# Substitutions in a minibinder against a Clostridium nucleotidyltransferase domain-containing protein

Target sequence: MLEKKEIEKIILDTIPKDKTEAIYIFGSYNTEFFDEDSDIDIGWFCKNVTEKERVLLEYELEEKIGRAVDLVIPNKNKILILNEILAGQWIGELSDEFCIWFDDNITDIQDQAEDLLKLM

Starting binder, 70 residues: LSREEIDRVLDKAISIARERGLDPRNAKDAVPIVREALESVGIRADDRAVIRIAPRFPVRLASDRRRRNR

Predicted complex (target, then binder):
């Protein structure tokens, strides 16, 4: 079983840095319920990535980590999952562009997520 | 919470983290620092306030450290 530090290194070594603004690991990873059977849920803030590229990278990560991986490129209109990703753990480096976007948008994302959760 | 109040809390939380050598990278690990920061600036540290601020603190701390290291 790989340790979290090893999983994080594989992610950082595999995901192309030149296309990346931020990488978050979310879901059970950041809870006491994370175990050897848990999926690795990755939120990838990036530029100029096609769906084919995302799928191929997801398979590469699964092969290297030895566990199911869900590599998510956040759609900024999908508020609930976006809010969940942003409460997760970032790894590597955060771009200046990402930090500016985060500061400009986090309040609206949190407000919309709260409103949506009340409807459920 | 107002934007000004959130900024005051985050600035205090950065001061606490810097003084203690802490580097939370997710909202869960940020919670104890954020709760302490809320209390320190005289804002009620209820769960809603903590949940709103905790995801912001790791990003703000990373941004602060980058500027200081330049």
């Amino acid at each position: 079983m790989l340790e979290k530090k090893e999983i994080e290194k594989i992610i950082l070594d595999t995901i192309p840095k030149d296309k990346t603004e931020a990488i978050y690991i979310f879901g059970s990873y950041n809870t006491e319920f994370f175990d050897e059977d848990s999926d690795i849920d990755i939120g990838w803030f990036c530029k100029n990535v096609t769906e084919k590229e995302r799928v191929l990278l997801e398979y590469e990560l699964e092969e290297k980590i030895g566990r199911a991986v869900d590599l998510v490129i956040p759609n900024k209109n999908k508020i609930l999952i976006l809010n969940e990703i942003l409460a997760g753990q970032w790894i590597g480096e955060l771009s200046d562009e990402f930090c500016i976007w985060f500061d400009d948008n986090i309040t609206d994302i949190q407000d919309q997520a709260e409103d949506l959760l009340k409807l459920m | 919470l107002s934007r000004e109040e959130i900024d005051r809390v985050l600035d205090k939380a950065i001061s606490i983290a810097r003084e203690r050598g802490l580097d939370p990278r997710n909202a869960k690990d940020a919670v104890p620092i954020v709760r302490e920061a809320l209390e320190s600036v005289g804002i009620r540290a209820d769960d809603r306030a903590v949940i709103r601020i905790a995801p912001r603190f790791p990003v703000r701390l990373a941004s602060d450290r980058r500027r200081r290291n330049r």

The site on this nucleotidyltransferase domain-containing protein combines a loop around target Trp90 with a helical surface. Target Leu94, Cys99, Phe102 and Ile106 offer nonpolar contact, while Asp96, Asp103, Asp111 and Glu114 supply negative charge. The starting binder lays its third helix along this surface, and its loop residues Arg25 and Asn26 meet the target loop.

All structures and binding outcomes here are computed; none is measured. Each variant is built on the best design so far, the incumbent, and compared with it.

## Lysine in place of Arg44, tyrosine in place of Arg48

With these two substitutions, the binder is predicted to bind more strongly, and both are carried forward. Binder position 48 trades a salt bridge to target Glu114 for a hydrogen bond and close contact with the same residue. Position 44 has no lasting contact before or after. The contacts do not explain the gain.

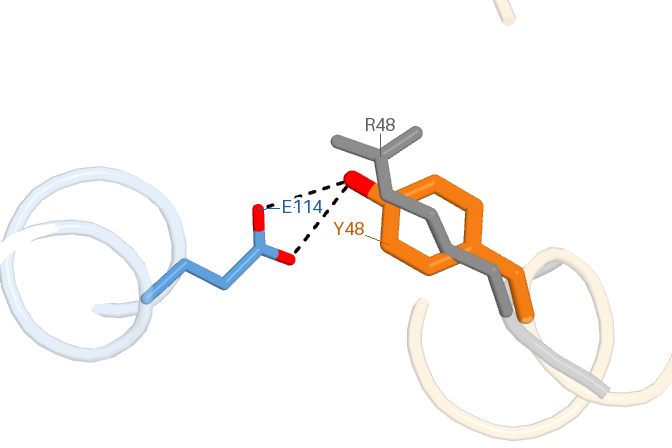
Tyrosine in place of Arg48 beside target Glu114, with the old side chain gray, the new one orange and the target blue. Throughout, dashed lines are the polar contacts of just the one model drawn; only those that persist from model to model count as bonds in the text.

## Glutamine in place of Arg56, tryptophan in place of Ser63

Status of this pair: predicted affinity falls below the incumbent's. Binder Gln56 keeps the hydrogen bonds to target Thr107 and Gln110 but loses Phe102. Binder Trp63 covers target Asp96, Cys99 and Ile100, where serine only grazes Cys99. Elsewhere, binder Ala27 leaves target Ala87. Neither substitution can be blamed alone.

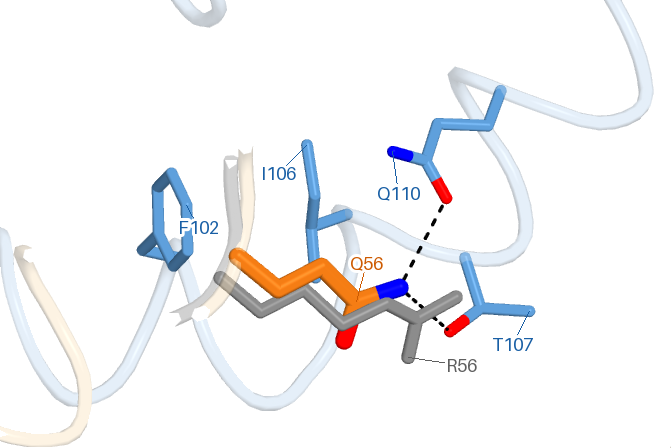
Glutamine in place of Arg56, with target Phe102, Ile106, Thr107 and Gln110.

## Valine in place of Pro55, tryptophan in place of Ser63

Relative to the incumbent, this variant probably binds better in the model, and both substitutions stay. Binder Val55 rests against target Ala87 as proline does, but restores a backbone NH that may steady the helix. Binder Trp63 again spreads over target Asp96, Cys99 and Ile100, and binder Arg60 gains a salt bridge to target Asp103. Together these changes may outweigh the contacts lost by binder Ala27 and Arg56.

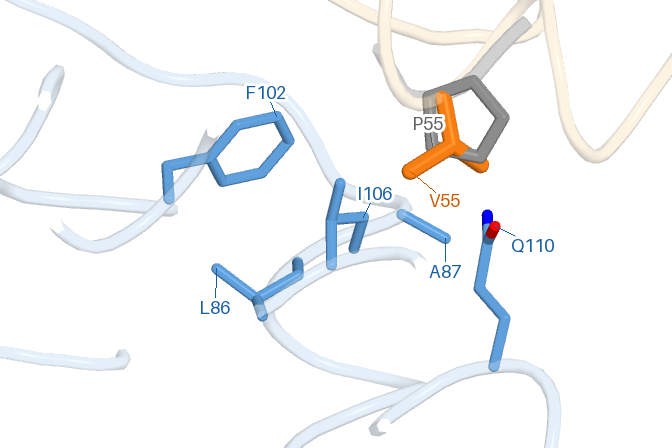
Valine in place of Pro55, with target Leu86, Ala87, Phe102 and Ile106.

## Tryptophan in place of Pro58, methionine in place of Val59

Predicted binding by this variant trails the incumbent's badly, and no reliable bound arrangement emerges. In the incumbent, Val59 nestles among target Leu94, Cys99 and Phe102, while Pro58 only brushes target Trp90. Either larger side chain might crowd the interface.

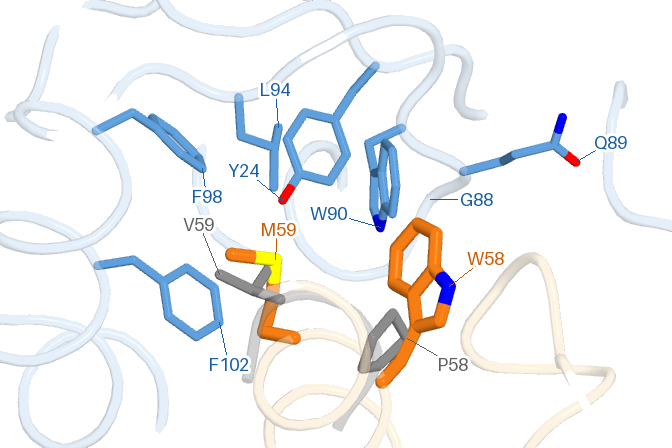
Tryptophan in place of Pro58 and methionine in place of Val59, with target Trp90, Leu94, Phe98 and Phe102.

## Lysine in place of Arg25, phenylalanine in place of Val59

Given these substitutions, the binder is expected to bind far less strongly, and its placement becomes uncertain. The incumbent's Arg25 lies against target Trp90, pairs with its backbone and hydrogen-bonds to the backbone of Gly92. Lysine may not reproduce that fit, or phenylalanine may overfill the space around binder position 59.

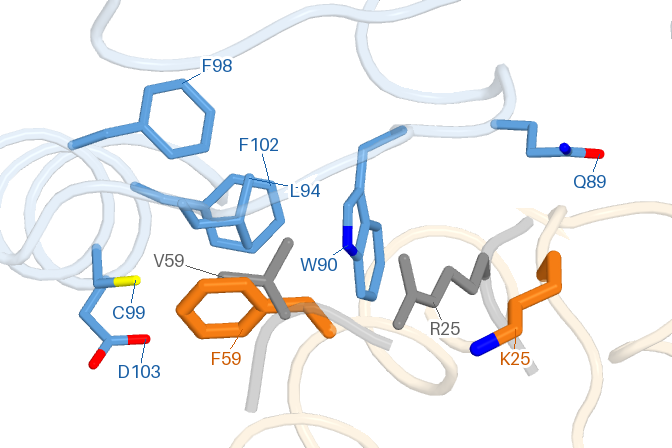
Lysine in place of Arg25 and phenylalanine in place of Val59, with target Trp90, Leu94, Cys99 and Phe102.

## Glutamine in place of Arg56

Status of glutamine alone: predicted affinity is about unchanged, and the incumbent keeps Arg56. Both side chains touch target Ile106 and hydrogen-bond to Thr107 and Gln110, so the charge appears dispensable in this setting. This variant differs from the earlier Gln56 and Trp63 variant only by Val55, which suggests that valine helps.

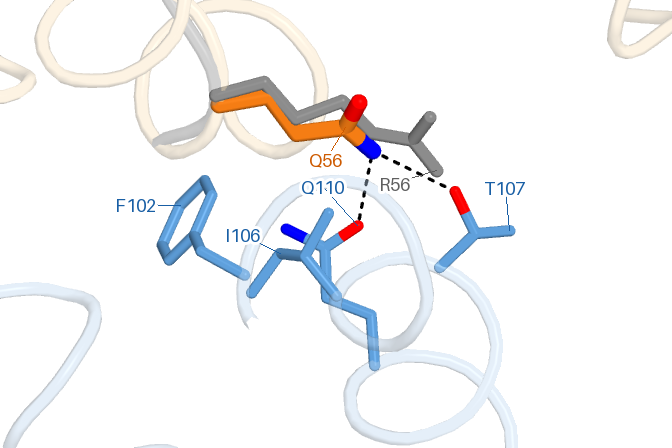
Glutamine in place of Arg56, near target Phe102, Ile106, Thr107 and Gln110.

## Tyrosine in place of Arg56, glutamate in place of Arg60

Relative to the incumbent, this pair is predicted to bind much worse. Binder Glu60 replaces a salt bridge to target Asp103 with a nearby like charge. Binder Tyr56 reaches target Phe102 and Asp103 but gives up the hydrogen bonds to Thr107 and Gln110. Repulsion is a plausible cause, although the lost bonds may contribute.

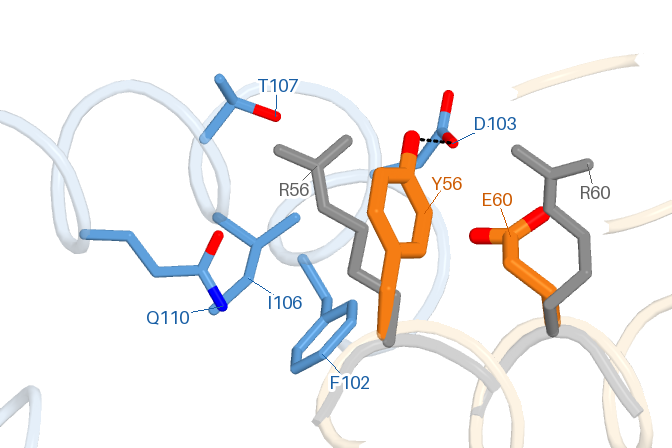
Tyrosine in place of Arg56 and glutamate in place of Arg60, with target Phe102, Asp103, Thr107 and Gln110.

## Proline in place of Val55, phenylalanine in place of Val59

Modelled binding by this variant falls far short of the incumbent's, with no trustworthy complex to inspect. The two incumbent valines meet target Ala87, Leu94, Cys99 and Phe102. Phenylalanine at binder position 59 again accompanies a large loss, consistent with crowding, though proline may also unsettle the helix.

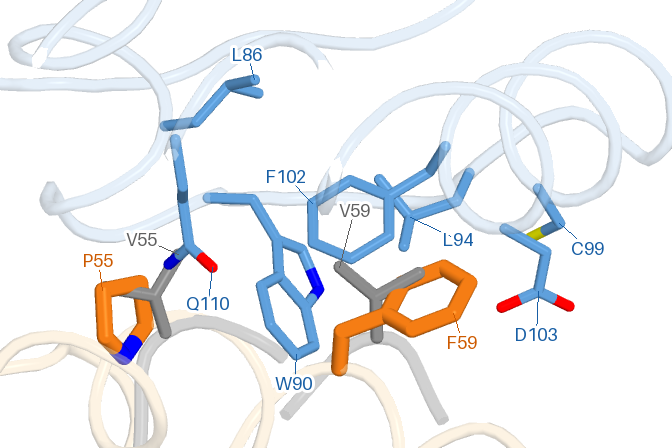
Proline in place of Val55 and phenylalanine in place of Val59, with target Leu86, Leu94, Cys99 and Phe102.

## Leucine in place of Trp63

If leucine replaces Trp63, the binder is predicted to bind far less strongly. Leucine retains contact with target Cys99 but loses Asp96 and Ile100. This single substitution isolates the position: hydrophobic character appears insufficient without the breadth of the indole ring.

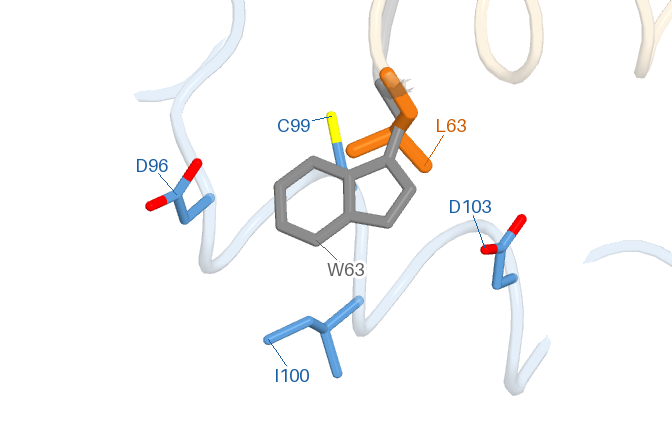
Leucine in place of Trp63, with target Asp96, Cys99, Ile100 and Asp103.

## Lysine in place of Arg25, serine in place of Trp63

Status of this pair: computed affinity is greatly diminished. Binder Lys25 keeps the backbone pairing with target Trp90 and touches Gln89, but loses the bond to Gly92. Binder Ser63 scarcely reaches target Cys99. Losing the indole probably matters, as it does with leucine, but lysine's share is unresolved.

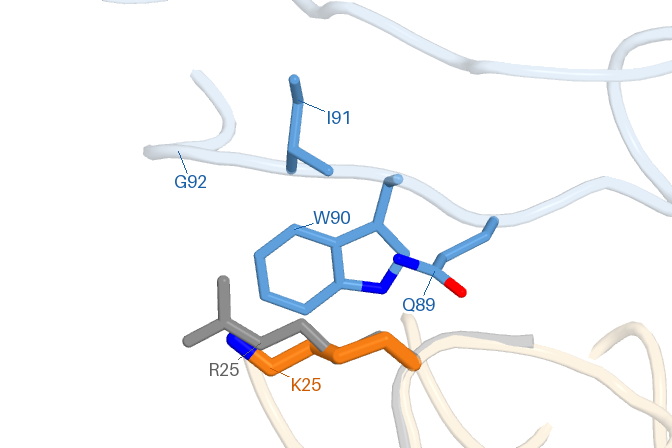
Lysine in place of Arg25, with target Gln89, Trp90, Ile91 and Gly92.

## Isoleucine in place of Arg56, lysine in place of Pro58

Relative to the incumbent, this variant is expected to bind worse. Binder Ile56 sits against target Ile106 and Gln110, but its side chain cannot hydrogen-bond. Binder Lys58 gains contact with target Trp90, while the binder loop loses its backbone pairing with that residue and Asn26's hold on target Gln89. New polar contacts elsewhere apparently do not compensate.

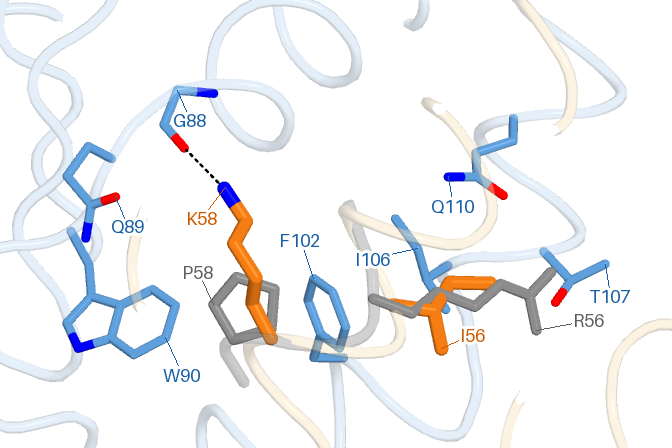
Isoleucine in place of Arg56 and lysine in place of Pro58, with target Trp90, Ile106, Thr107 and Gln110.

## Phenylalanine in place of Arg25, methionine in place of Pro58

Predicted binding by this variant lags far behind the incumbent's. Both new side chains touch target Trp90, but the binder loop loses its hydrogen bonds to target Gln89, Trp90 and Gly92. Binder Val59 and Trp63 also lose some contact. Added nonpolar surface seems a poor exchange for the loop's polar fit.

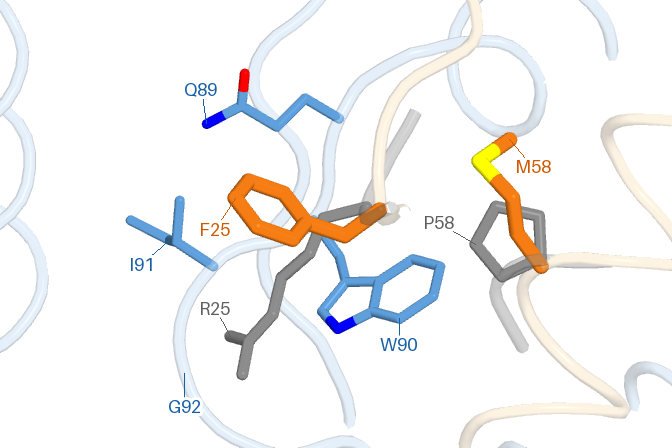
Phenylalanine in place of Arg25 and methionine in place of Pro58, with target Gln89, Trp90, Ile91 and Gly92.

## Leucines in place of Val55 and Val59

With both leucines, the binder is predicted to bind much more weakly and cannot be placed with confidence. Leucine is only one carbon larger than valine but branches farther from the backbone. The surfaces at target Ala87 and around Phe102 may therefore select for shape, though either position could be responsible.

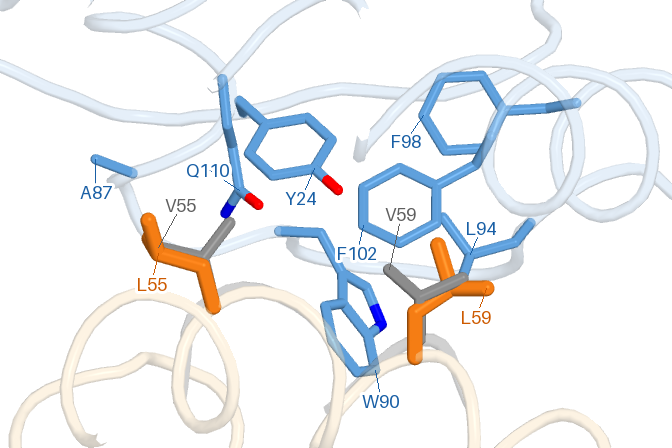
Leucines in place of Val55 and Val59, with target Ala87, Leu94, Phe98 and Phe102.

## Isoleucine in place of Arg25, glutamine in place of Arg52

Status of these substitutions: predicted affinity drops steeply, and the bound geometry is unresolved. In the incumbent, Arg25 holds the target loop, while Arg52 contacts target Gln110 and forms a salt bridge with Asp111. Removing both arginines may loosen two separate parts of the interface at once.

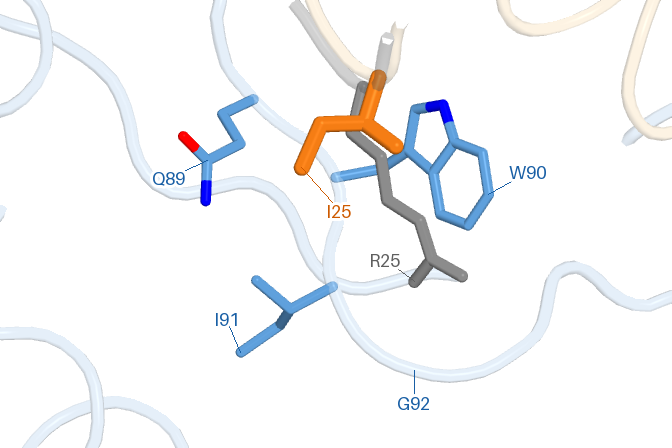
Isoleucine in place of Arg25, with target Gln89, Trp90, Ile91 and Gly92.

## Glutamate in place of Ser40

Relative to the incumbent, this variant is predicted to bind about the same, and Ser40 stays. The position lies in the binder's second helix, where neither side chain makes persistent contact with the target. That probably explains the tolerance for added charge.

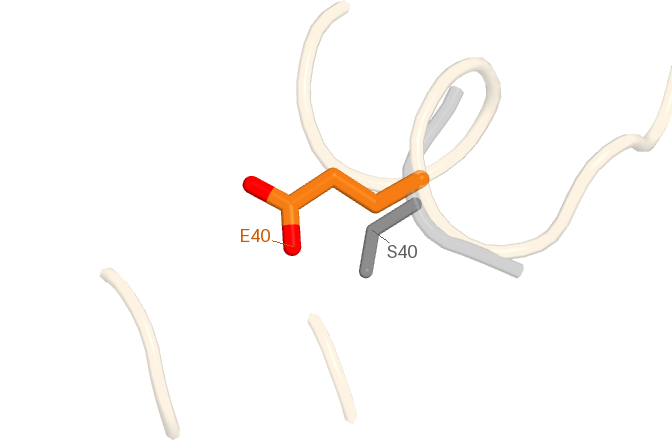
Glutamate in place of Ser40, with no target residue close enough to draw.

## Arginine in place of Tyr48

Computed binding by this variant surpasses the incumbent's, and Arg48 is carried forward. Arginine keeps close contact with target Glu114 and restores the salt bridge, while binder Arg56 gains one to target Asp103. Charge pairing plausibly explains the gain. The earlier improvement with Tyr48 may thus have come from Lys44, or depended on the surrounding sequence.

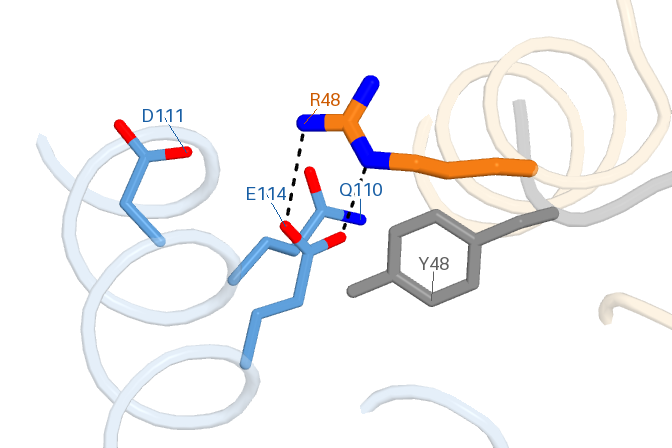
Arginine in place of Tyr48, with target Gln110, Asp111 and Glu114.

## Lysines in place of Arg25 and Arg48

If both arginines become lysines, the binder is expected to bind far less strongly. Binder Lys25 retains the contacts with target Trp90. Binder Lys48 keeps the salt bridge to target Glu114 but fits against it less closely, and binder Arg56 loses its bridge to target Asp103. These modest changes do not fully explain so large a loss, but charge alone appears insufficient.

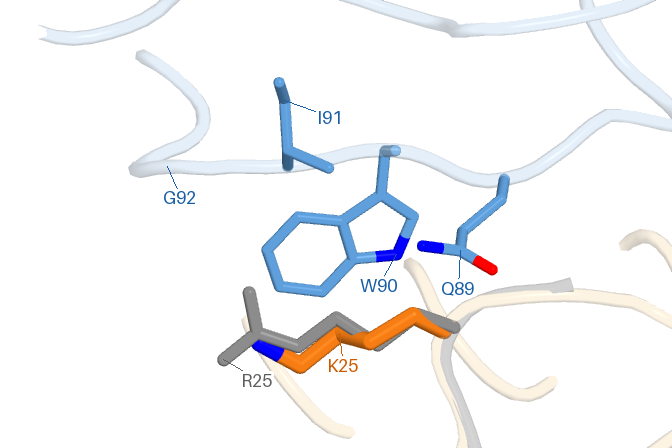
Lysine in place of Arg25, beside target Gln89, Trp90, Ile91 and Gly92.

## The resulting design and what the target wants

Best design overall: LSREEIDRVLDKAISIARERGLDPRNAKDAVPIVREALESVGIKADDRAVIRIAVRFPVRLAWDRRRRNR

It differs from the start by Lys44, Val55 and Trp63. It is predicted to bind far better than the start, with a confidently modelled interface.

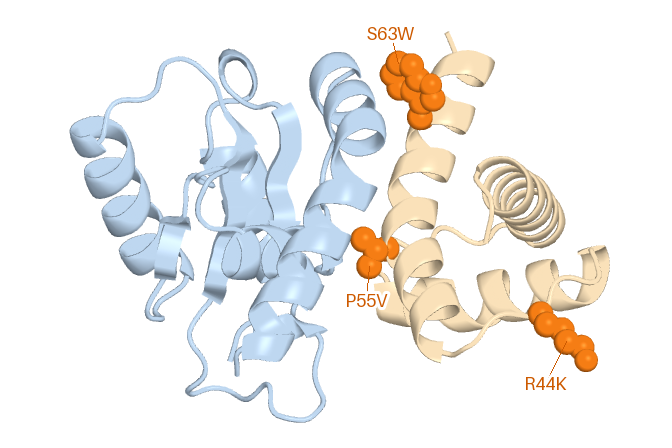
The whole final complex, with the target pale blue, the binder pale orange and the changed side chains Lys44, Val55 and Trp63 as orange spheres.

The predictions favor a helix with a closely fitted nonpolar center. Compact valines suit binder positions 55, against target Ala87 and Ile106, and 59, among target Leu94, Cys99 and Phe102. Position 63 favors a broad tryptophan ring spanning target Asp96, Cys99 and Ile100.

Around that center, the favored design sets arginines against the target's acids: binder Arg48 with Glu114, Arg52 with Asp111 and Glu114, Arg56 and Arg60 with Asp103, and Arg66 with Asp96. Position 56 can also accept a hydrogen-bonding glutamine when Val55 is present. At the target loop, binder Arg25 and Ala62 meet Trp90, and binder Asn26 bonds to Gln89. Every replacement of Arg25 accompanies a large predicted loss, although none is tested alone.

The predictions argue most directly against shrinking binder Trp63. On the evidence of paired substitutions, they also discourage enlarging Val59, placing an acid opposite target Asp103, and trading the hydrogen bonds at the target loop for nonpolar contact.